Q: An aspartate sits on one of this target's helices, with a leucine right after it. The protein is the NIF system FeS cluster assembly NifU N-terminal domain-containing protein from Bacteria candidate phyla, possibly just one domain of it.

Target sequence: MNLYAQNILDHYKTPHYQKEVADATISHHEVNHSCGDALSIQLKVDGDRIKIYGFKGQGCAISMAAADMLGDLIAELSMDDILALTKEDLYEMLGIEISLRRSKCALLGLLAIQNAILEHQGGSKRSWNYYHI

Starting antibody Fv: VH: DVQLQESGPSLVKPSQTLSLTCSVTGDSVTSGVWSWIRKFPGNRLEYMGFVTPYGTTFYNPSLKSRISITRDTSKNQYYLDLNSVTTEDTATYYCANLGKGYWGQGTLVTVSA VL: DIVLTQSPATLSVTPGNSVSLSCRASQSVRYIRHWYQQKSHESPRLLIKYVDKRDSGIPSRFSGSGSGTDFTLSINSVETEDFGMYFCQQRKGLLRTFGGGTKLEIK

Co-folded model of the target and the binder:
């Protein structure tokens, strides 16, 4: 197992953001219907920032690790920055090659977080087609 | 008061690995996002990458697989490794936490035979 | 990739005069434009965040503006402590890019 795969396993086995968020401003649920993976996202916002992030769900190691790794970024990004994240940004963060077959696993957390923000802002939700997969 | 101090060699030969240490006092490397940035002769700045509170990294695609940023929480340090350097990697290297506004003083690294 | 082109490369000014520094992006961008100042022998410091918001402690003579591809840092009544390098920065997602810089120097 290379160093990048170990980082994924570390985030999967010992997640830091798999938690409940007290007094969440935003709650959102997203499903990958291709495999049944699902995430529930809770956010507490302050201005253009997310103060607290938590997720709950079940899925493959890549889905859950990506959701946890995105938590590392949320304190450092505005909501507009998060909405600007691309699939390529996420793949670079994961540090492994993501096949088309695994694309939805990798992107479930990003889709869930971006749609949570869009719902809060009154915008249109994104579908998988947004990422060209 | 928070201080960031870069350390490492000032001269590196081409094809070798450039290795730098950022020592952080007054804050924890597990708090915030910790970056490396370099300034070339002629004053151009390049963002190199970061490490997150729990070890997630991002690297500038222009540096591809030659860059590695790591941390050691027991020493409150984080590190830059840049492999296969050329004279074009001659620059002043800064460690920084851009979100909190912390910058090191910078260290000049010259790549020369 | 997004390229930031700053102009002029060098700007000579007599203290008390006002100047404008230009930053042009190769693509229209919606997100994050910062301006940094770096004085001789110092580390960069953030002046302007989010196009037009001064960072804490930045004098009111500094202001930012712009949209689309064109962004401007204005310094009203330049003071002697303002001489140095100025960099624009933008971020798309996780990647940060800087302009080539404008050197502000005494005329």
């Amino acid at each position: 197992m290379n160093l990048y795969a170990q980082n994924i396993l570390d985030h999967y086995k010992t997640p830091h953001y798999q938690k409940e968020v007290a007094d969440a401003t935003i709650s959102h649920h997203e499903v990958n219907h291709s495999c049944g993976d699902a995430l529930s996202i809770q956010l507490k916002v302050d201005g253009d920032r997310i103060k607290i992030y938590g997720f709950k769900g079940q899925g493959c190691a890549i889905s859950m690790a990506a959701a946890d790794m995105l938590g590392d970024l949320i304190a450092e990004l505005s909501m507009d920055d998060i909405l600007a994240l691309t699939k390529e940004d996420l793949y670079e963060m994961l540090g492994i090659e993501i096949s088309l077959r695994r694309s939805k696993c990798a992107l479930l957390g990003l889709l869930a977080i971006q749609n949570a923000i869009l719902e809060h802002q009154g915008g249109s939700k994104r579908s998988w087609n947004y990422y060209h997969i | 008061d928070v201080q960031l101090q870069e350390s490492g060699p000032s001269l590196v030969k081409p094809s070798q690995t450039l290795s730098l240490t950022c020592s952080v006092t007054g804050d924890s490397v597990t708090s915030g996002v910790w970056s490396w940035i370099r300034k070339f002769p002629g004053n151009r700045l390049e963002y190199m990458g970061f490490v997150t509170p729990y070890g997630t990294t991002f690297y500038n695609p222009s540096l591809k697989s030659r860059i590695s940023i790591t941390r050691d929480t027991s020493k409150n340090q984080y590190y830059l490794d840049l492999n296969s350097v050329t004279t074009e990697d001659t620059a002043t290297y800064y460690c920084a936490n851009l979100g909190k506004g912390y910058w090191g003083q910078g260290t000049l690294v010259t790549v020369s035979a | 990739d997004i390229v930031l082109t700053q102009s002029p490369a060098t700007l000579s000014v007599t203290p008390g005069n006002s100047v404008s520094l230009s930053c042009r992006a190769s693509q229209s961008v919606r997100y994050i434009r910062h301006w940094y100042q770096q004085k001789s022998h110092e580390s960069p410091r953030l002046l302007i965040k989010y196009v037009d918001k001064r960072d804490s402690g930045i004098p009111s003579r500094f202001s930012g503006s712009g949209s689309g591809t064109d962004f401007t840092l204005s310094i009203n009544s330049v003071e002697t402590e303002d001489f140095g390098m100025y960099f624009c920065q933008q971020r798309k997602g996780l990647l940060r890019t800087f302009g080539g810089g404008t050197k502000l120097e005494i005329k």

What can be said about this pair?

A: Every structure and change in binding described here is computed, and none is measured. The starting Fv has no reliable pose on the target. HC and LC mark the antibody's heavy and light chains, and unmarked residues belong to the target. Numbering runs sequentially along each chain.

Q: Which way does affinity move with HC F50L/T56S plus LC I32D?

A: Downward, in the prediction. The step trims two side chains in CDR-H2 and puts an acid in CDR-L1. Neither design docks convincingly, so no contacts explain the drop. The starting Fv remains the current lead.

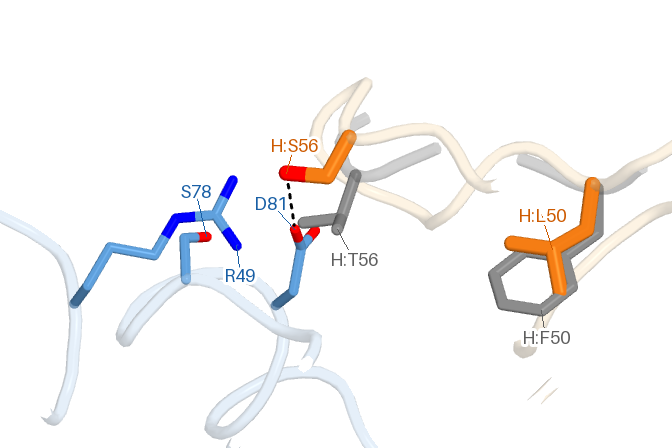
HC F50L/T56S near Arg49, Ser78 and Asp81, the old binder overlaid on the new pose, with old side chains gray, new ones orange and target residues blue. These views use one predicted model apiece and draw its polar contacts as dashes; the text follows the consensus of the predictions, so the two can differ.

Q: Should I expect HC F50Y plus LC Y50G to leave binding intact, or change it?

A: Expect a change for the worse. CDR-H2 gains a hydroxyl and CDR-L2 loses an aromatic ring, but the pose is still uncertain and the cause unclear. Neither mutation is kept.

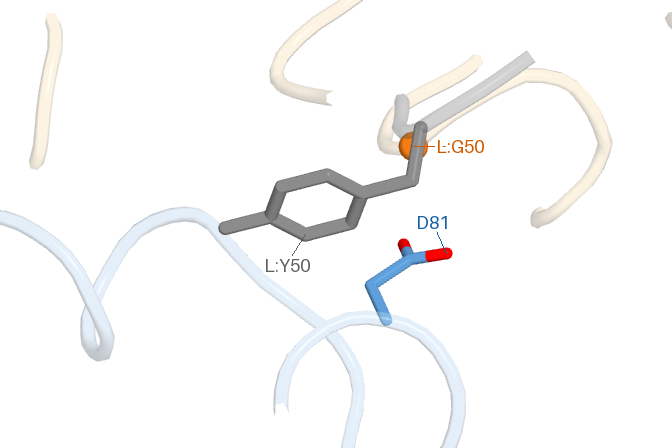
LC Y50G near Asp81, with the old binder overlaid on the new pose.

Q: Would HC T52S/T56V destabilise the complex?

A: No, it is predicted to be far more stable, and a definite pose emerges. In CDR-H2, HC Ser52 lies against Asp72 and hydrogen-bonds to it, while HC Val56 packs against Met69 and Asp72. Serine keeps threonine's hydroxyl with less bulk, which may ease its approach to the acid. Valine swaps that hydroxyl for a methyl, plausibly a better neighbour for methionine. The pair shares the credit, and this becomes the current lead.

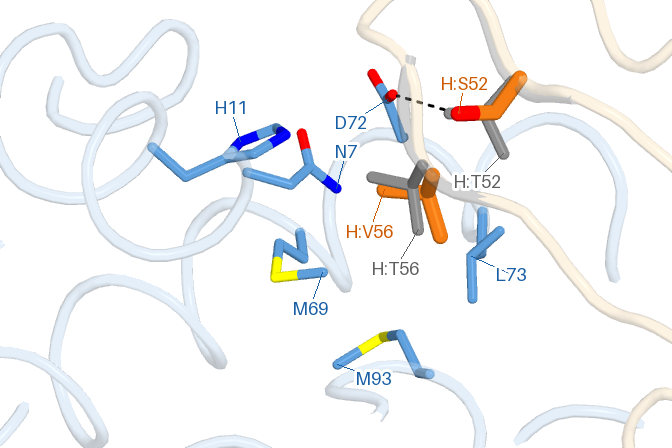
HC T52S/T56V with His11, Met69, Asp72 and Leu73.

Q: Is binding increased, decreased or unchanged by HC V33Y/Y54H plus LC V51T?

A: Greatly increased, as modelled. In CDR-H1, HC Val33 only rests against Glu76, whereas the longer tyrosine also reaches the backbone of Asp72 with a hydrogen bond. HC His54 retains the old tyrosine's backbone hydrogen bonds to His11 and Asp72 and its packing on His16 and Asp72. It gives up contact with Tyr17 in this model, but adds a hydrogen bond to Asp72.

LC position 51 makes no lasting contact either way, and LC Arg91 switches its salt bridge from Asp81 to Glu76. The extra bonding around Asp72 is a likely source of the gain, though no mutation is isolated. All three pass into the current lead.

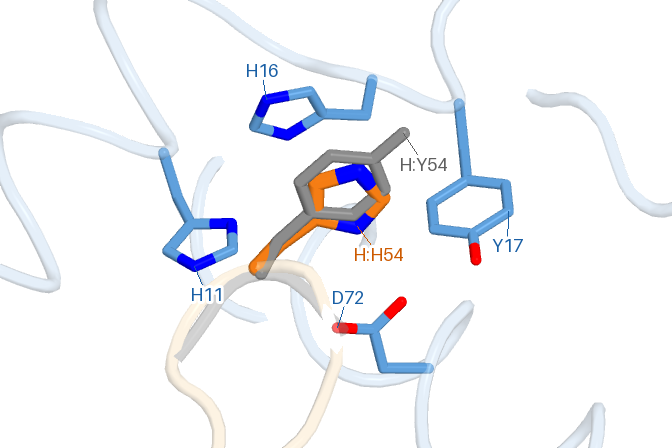
HC Y54H with His11, His16, Tyr17 and Asp72.

Q: Claim: HC G55T plus LC R91Q/G93Y binds about as well as the current lead. True or false?

A: False; predicted binding is far worse, with no dependable pose. In the lead, HC Gly55 grazes Asn7 and Asp72. In CDR-L3, LC Gly93 hydrogen-bonds to Asp81 through its backbone, and LC Arg91 holds Glu76 by a salt bridge and a hydrogen bond to its backbone. Glutamine lacks the charge, and side chains in place of the glycines may crowd the interface. The lead stands.

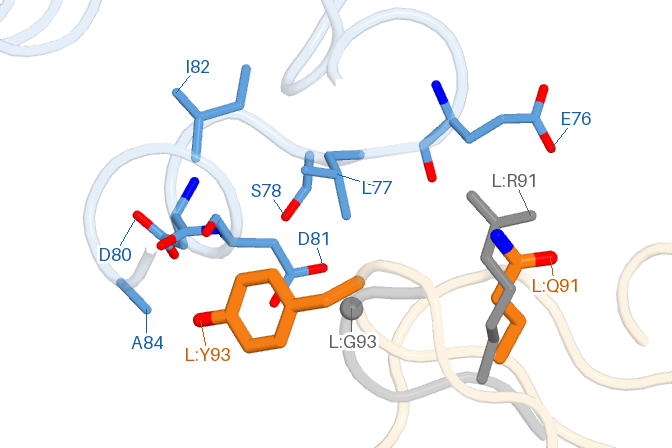
LC R91Q/G93Y overlaid on the earlier pose, near Glu76, Leu77 and Asp81.

Q: Does HC G55Q/V56H plus LC G93R lose or gain affinity?

A: It loses heavily in the calculation, cannot be placed reliably, and is dropped. The same two glycines are replaced. HC Val56, which in the lead nestles against Met69, Asp72, Leu73 and Met93, becomes a larger polar ring that probably suits this mostly greasy patch poorly.

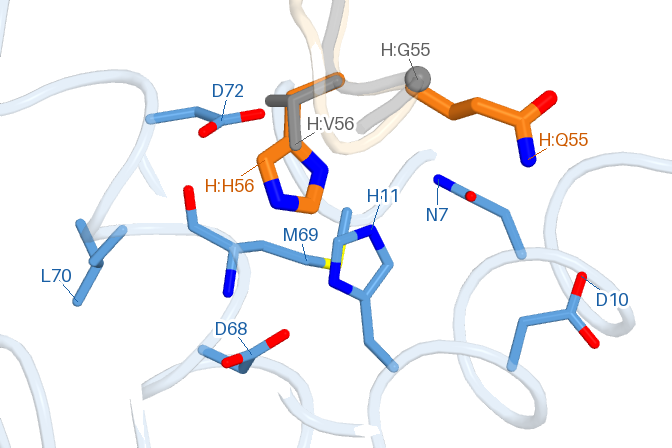
HC G55Q/V56H overlaid on the earlier pose, near Asn7, His11, Met69 and Asp72.

Q: Where does affinity go with HC Y33I plus LC R33I/G93D?

A: Sharply downward, by prediction, and the pose shifts. HC Ile33 still touches Glu76 but has no hydroxyl for the Asp72 backbone. LC Asp93 loses the glycine's bond to Asp81 and lands near Asp89, acid facing acid. HC Val56 also parts from Leu73, HC Lys64 from Glu92, and LC Arg91 from the Glu76 backbone. LC Ile33 removes a positive charge near Arg49, but any relief seems outweighed. Nothing is kept.

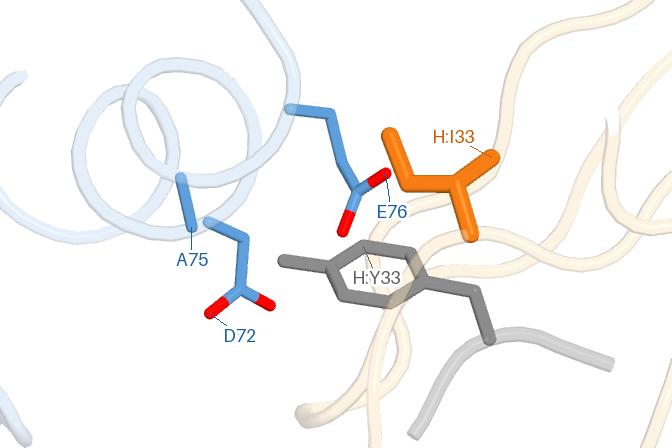
HC Y33I with Asp72, Ala75 and Glu76.

Q: Will HC F50L/S52A plus LC G93L preserve binding or alter it?

A: It is expected to make binding much worse, leaving no trustworthy pose. HC Phe50 packs against Leu73 in the lead, and leucine may not reach as well. Alanine cannot reproduce the hydrogen bond from HC Ser52 to Asp72, and LC Gly93 again gives way to bulk. Any of these could be responsible. The lead is unchanged.

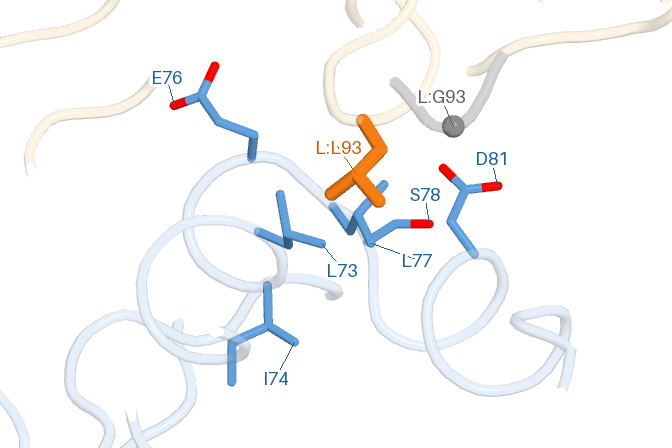
LC G93L overlaid on the earlier pose, near Leu73, Leu77 and Asp81.

Q: Would you expect HC G101D plus LC I32A/D55E to destabilise the complex?

A: No, the complex is likely stabilised. These positions, in CDR-H3, CDR-L1 and CDR-L2 respectively, have no persistent target contact before or after, so contacts do not account for the gain. An indirect effect on loop shape is possible. All three join the current lead.

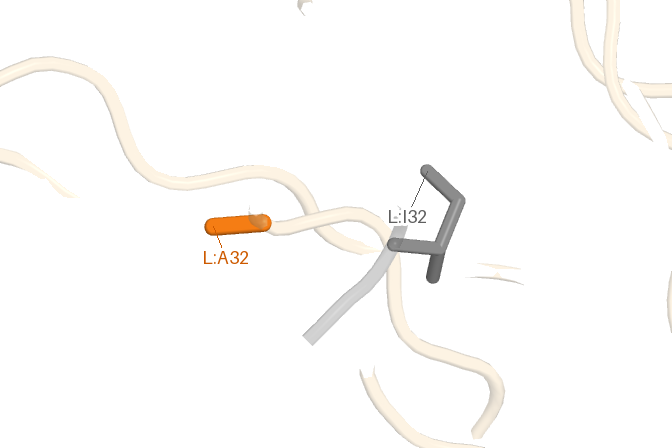
LC I32A, with no target residue close enough to draw.

Q: How would you classify binding after HC Y33I plus LC D52S/R91T?

A: Greatly decreased in the model, with no settled pose. HC Tyr33's hydrogen bond to the Asp72 backbone and LC Arg91's salt bridge to Glu76 both need groups that the replacements lack. LC Asp52 has no steady contact to lose, so the other two are likelier causes. The variant is set aside.

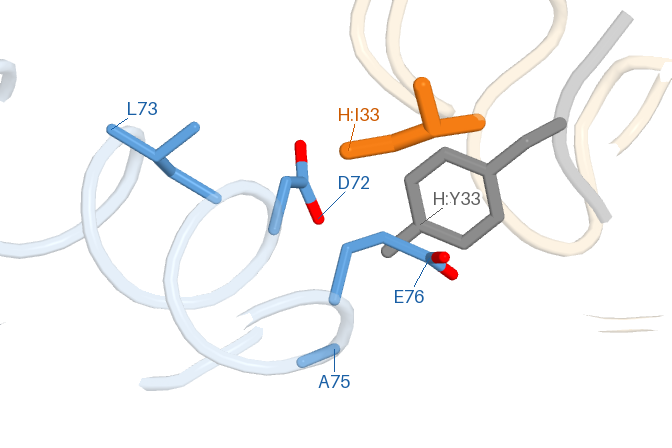
HC Y33I with Asp72, Leu73, Ala75 and Glu76.

Q: True or false: HC Y59V plus LC R91F and the current lead bind about equally?

A: False; the variant is computed to bind far worse and has no clear pose. HC Tyr59, in CDR-H2, only brushes Tyr4, while phenylalanine at LC position 91 cannot pair with Glu76. That points to the arginine as the greater loss, despite its lying near the like-charged Arg49. The lead stays.

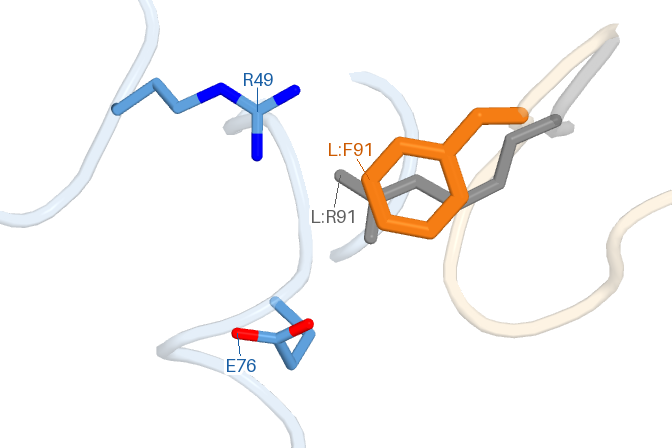
LC R91F overlaid on the earlier pose, near Arg49 and Glu76.

Q: Is affinity gained or lost with HC H54G plus LC Y31L/G93D?

A: Much is lost, in the prediction, along with any firm pose. In the current lead, HC His54 packs against His16, Tyr17 and Asp72 and hydrogen-bonds to Asp72. Glycine could keep the backbone bonds but nothing the ring provides. LC Tyr31 merely skims Arg49, while LC Asp93 would bring an acid toward Asp81. None is carried forward.

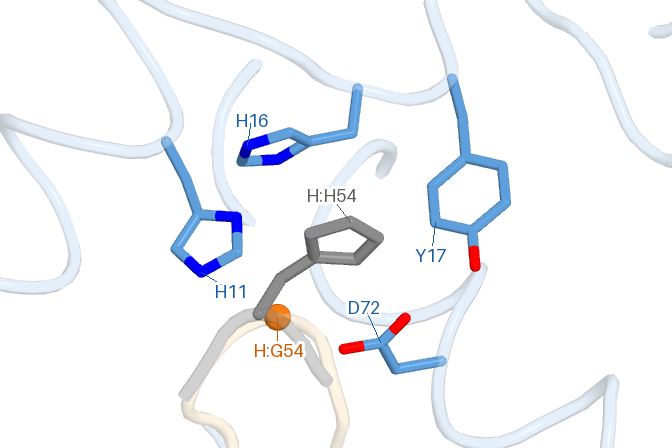
HC H54G overlaid on the earlier pose, near His11, His16, Tyr17 and Asp72.

Q: In which direction does LC G93L/L94H move affinity?

A: Steeply downward, as computed, and the docking becomes uncertain. LC Leu94 sits against Leu73 and Leu77, a hydrophobic contact that histidine probably matches poorly. Its neighbour LC Gly93 changes too, so the effects cannot be separated. The lead holds.

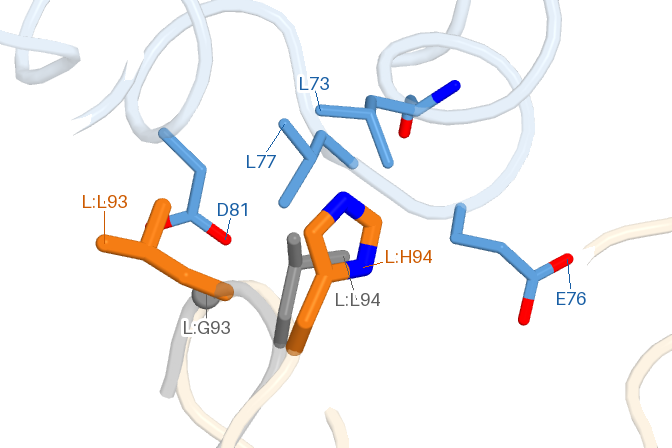
LC G93L/L94H overlaid on the earlier pose, near Leu73, Leu77 and Asp81.

Q: Should HC G55E plus LC R91K/G93A leave binding intact?

A: No, predicted binding is far worse, with no credible pose. Glutamate puts a negative charge where HC Gly55 approaches Asp72. Lysine keeps LC Arg91's charge but lacks its branched hydrogen-bonding head for Glu76, and even alanine may crowd LC position 93 or alter its backbone. The share of each is unknown, and the lead is retained.

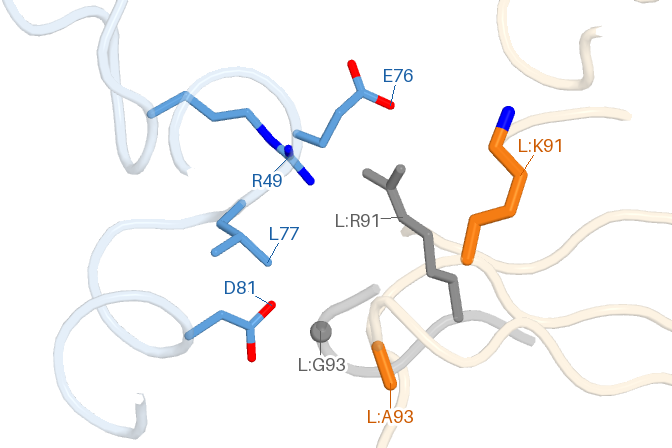
LC R91K/G93A overlaid on the earlier pose, near Arg49, Glu76 and Asp81.

Q: Which design comes out best overall?

A: The one carrying HC V33Y/T52S/Y54H/T56V/G101D and LC I32A/V51T/D55E. It is predicted to bind far better than the start, with a confidently modelled interface.

Final sequence: VH: DVQLQESGPSLVKPSQTLSLTCSVTGDSVTSGYWSWIRKFPGNRLEYMGFVSPHGVTFYNPSLKSRISITRDTSKNQYYLDLNSVTTEDTATYYCANLGKDYWGQGTLVTVSA VL: DIVLTQSPATLSVTPGNSVSLSCRASQSVRYARHWYQQKSHESPRLLIKYTDKRESGIPSRFSGSGSGTDFTLSINSVETEDFGMYFCQQRKGLLRTFGGGTKLEIK

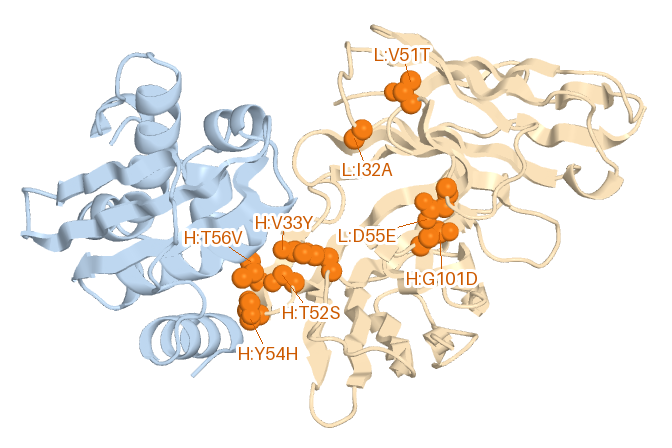
The final complex, target pale blue and binder pale orange, with side chains that differ from the start as orange spheres.

Q: What does this target want from a binder?

A: The predictions favor surrounding Asp72 with hydrogen-bond partners: a small hydroxyl at HC Ser52, a polar ring at HC His54 that also meets His16 and Tyr17, and HC Tyr33 reaching to its backbone. They favor hydrophobic side chains over Met69, Leu73 and Leu77, supplied by HC Phe50, HC Val56 and LC Leu94. Glu76 takes positive partners, with salt bridges from LC Arg91 and LC Arg96.

They also favor keeping HC Gly55 and LC Gly93, whose backbone bonds to Asp81. Every variant replacing either glycine or LC Arg91 fares far worse, though always with other mutations present. On this evidence, avoid bulk at those glycines, new acids facing the target's acids, polar rings on the hydrophobic patch, and losing the hydrogen bonds to Asp72.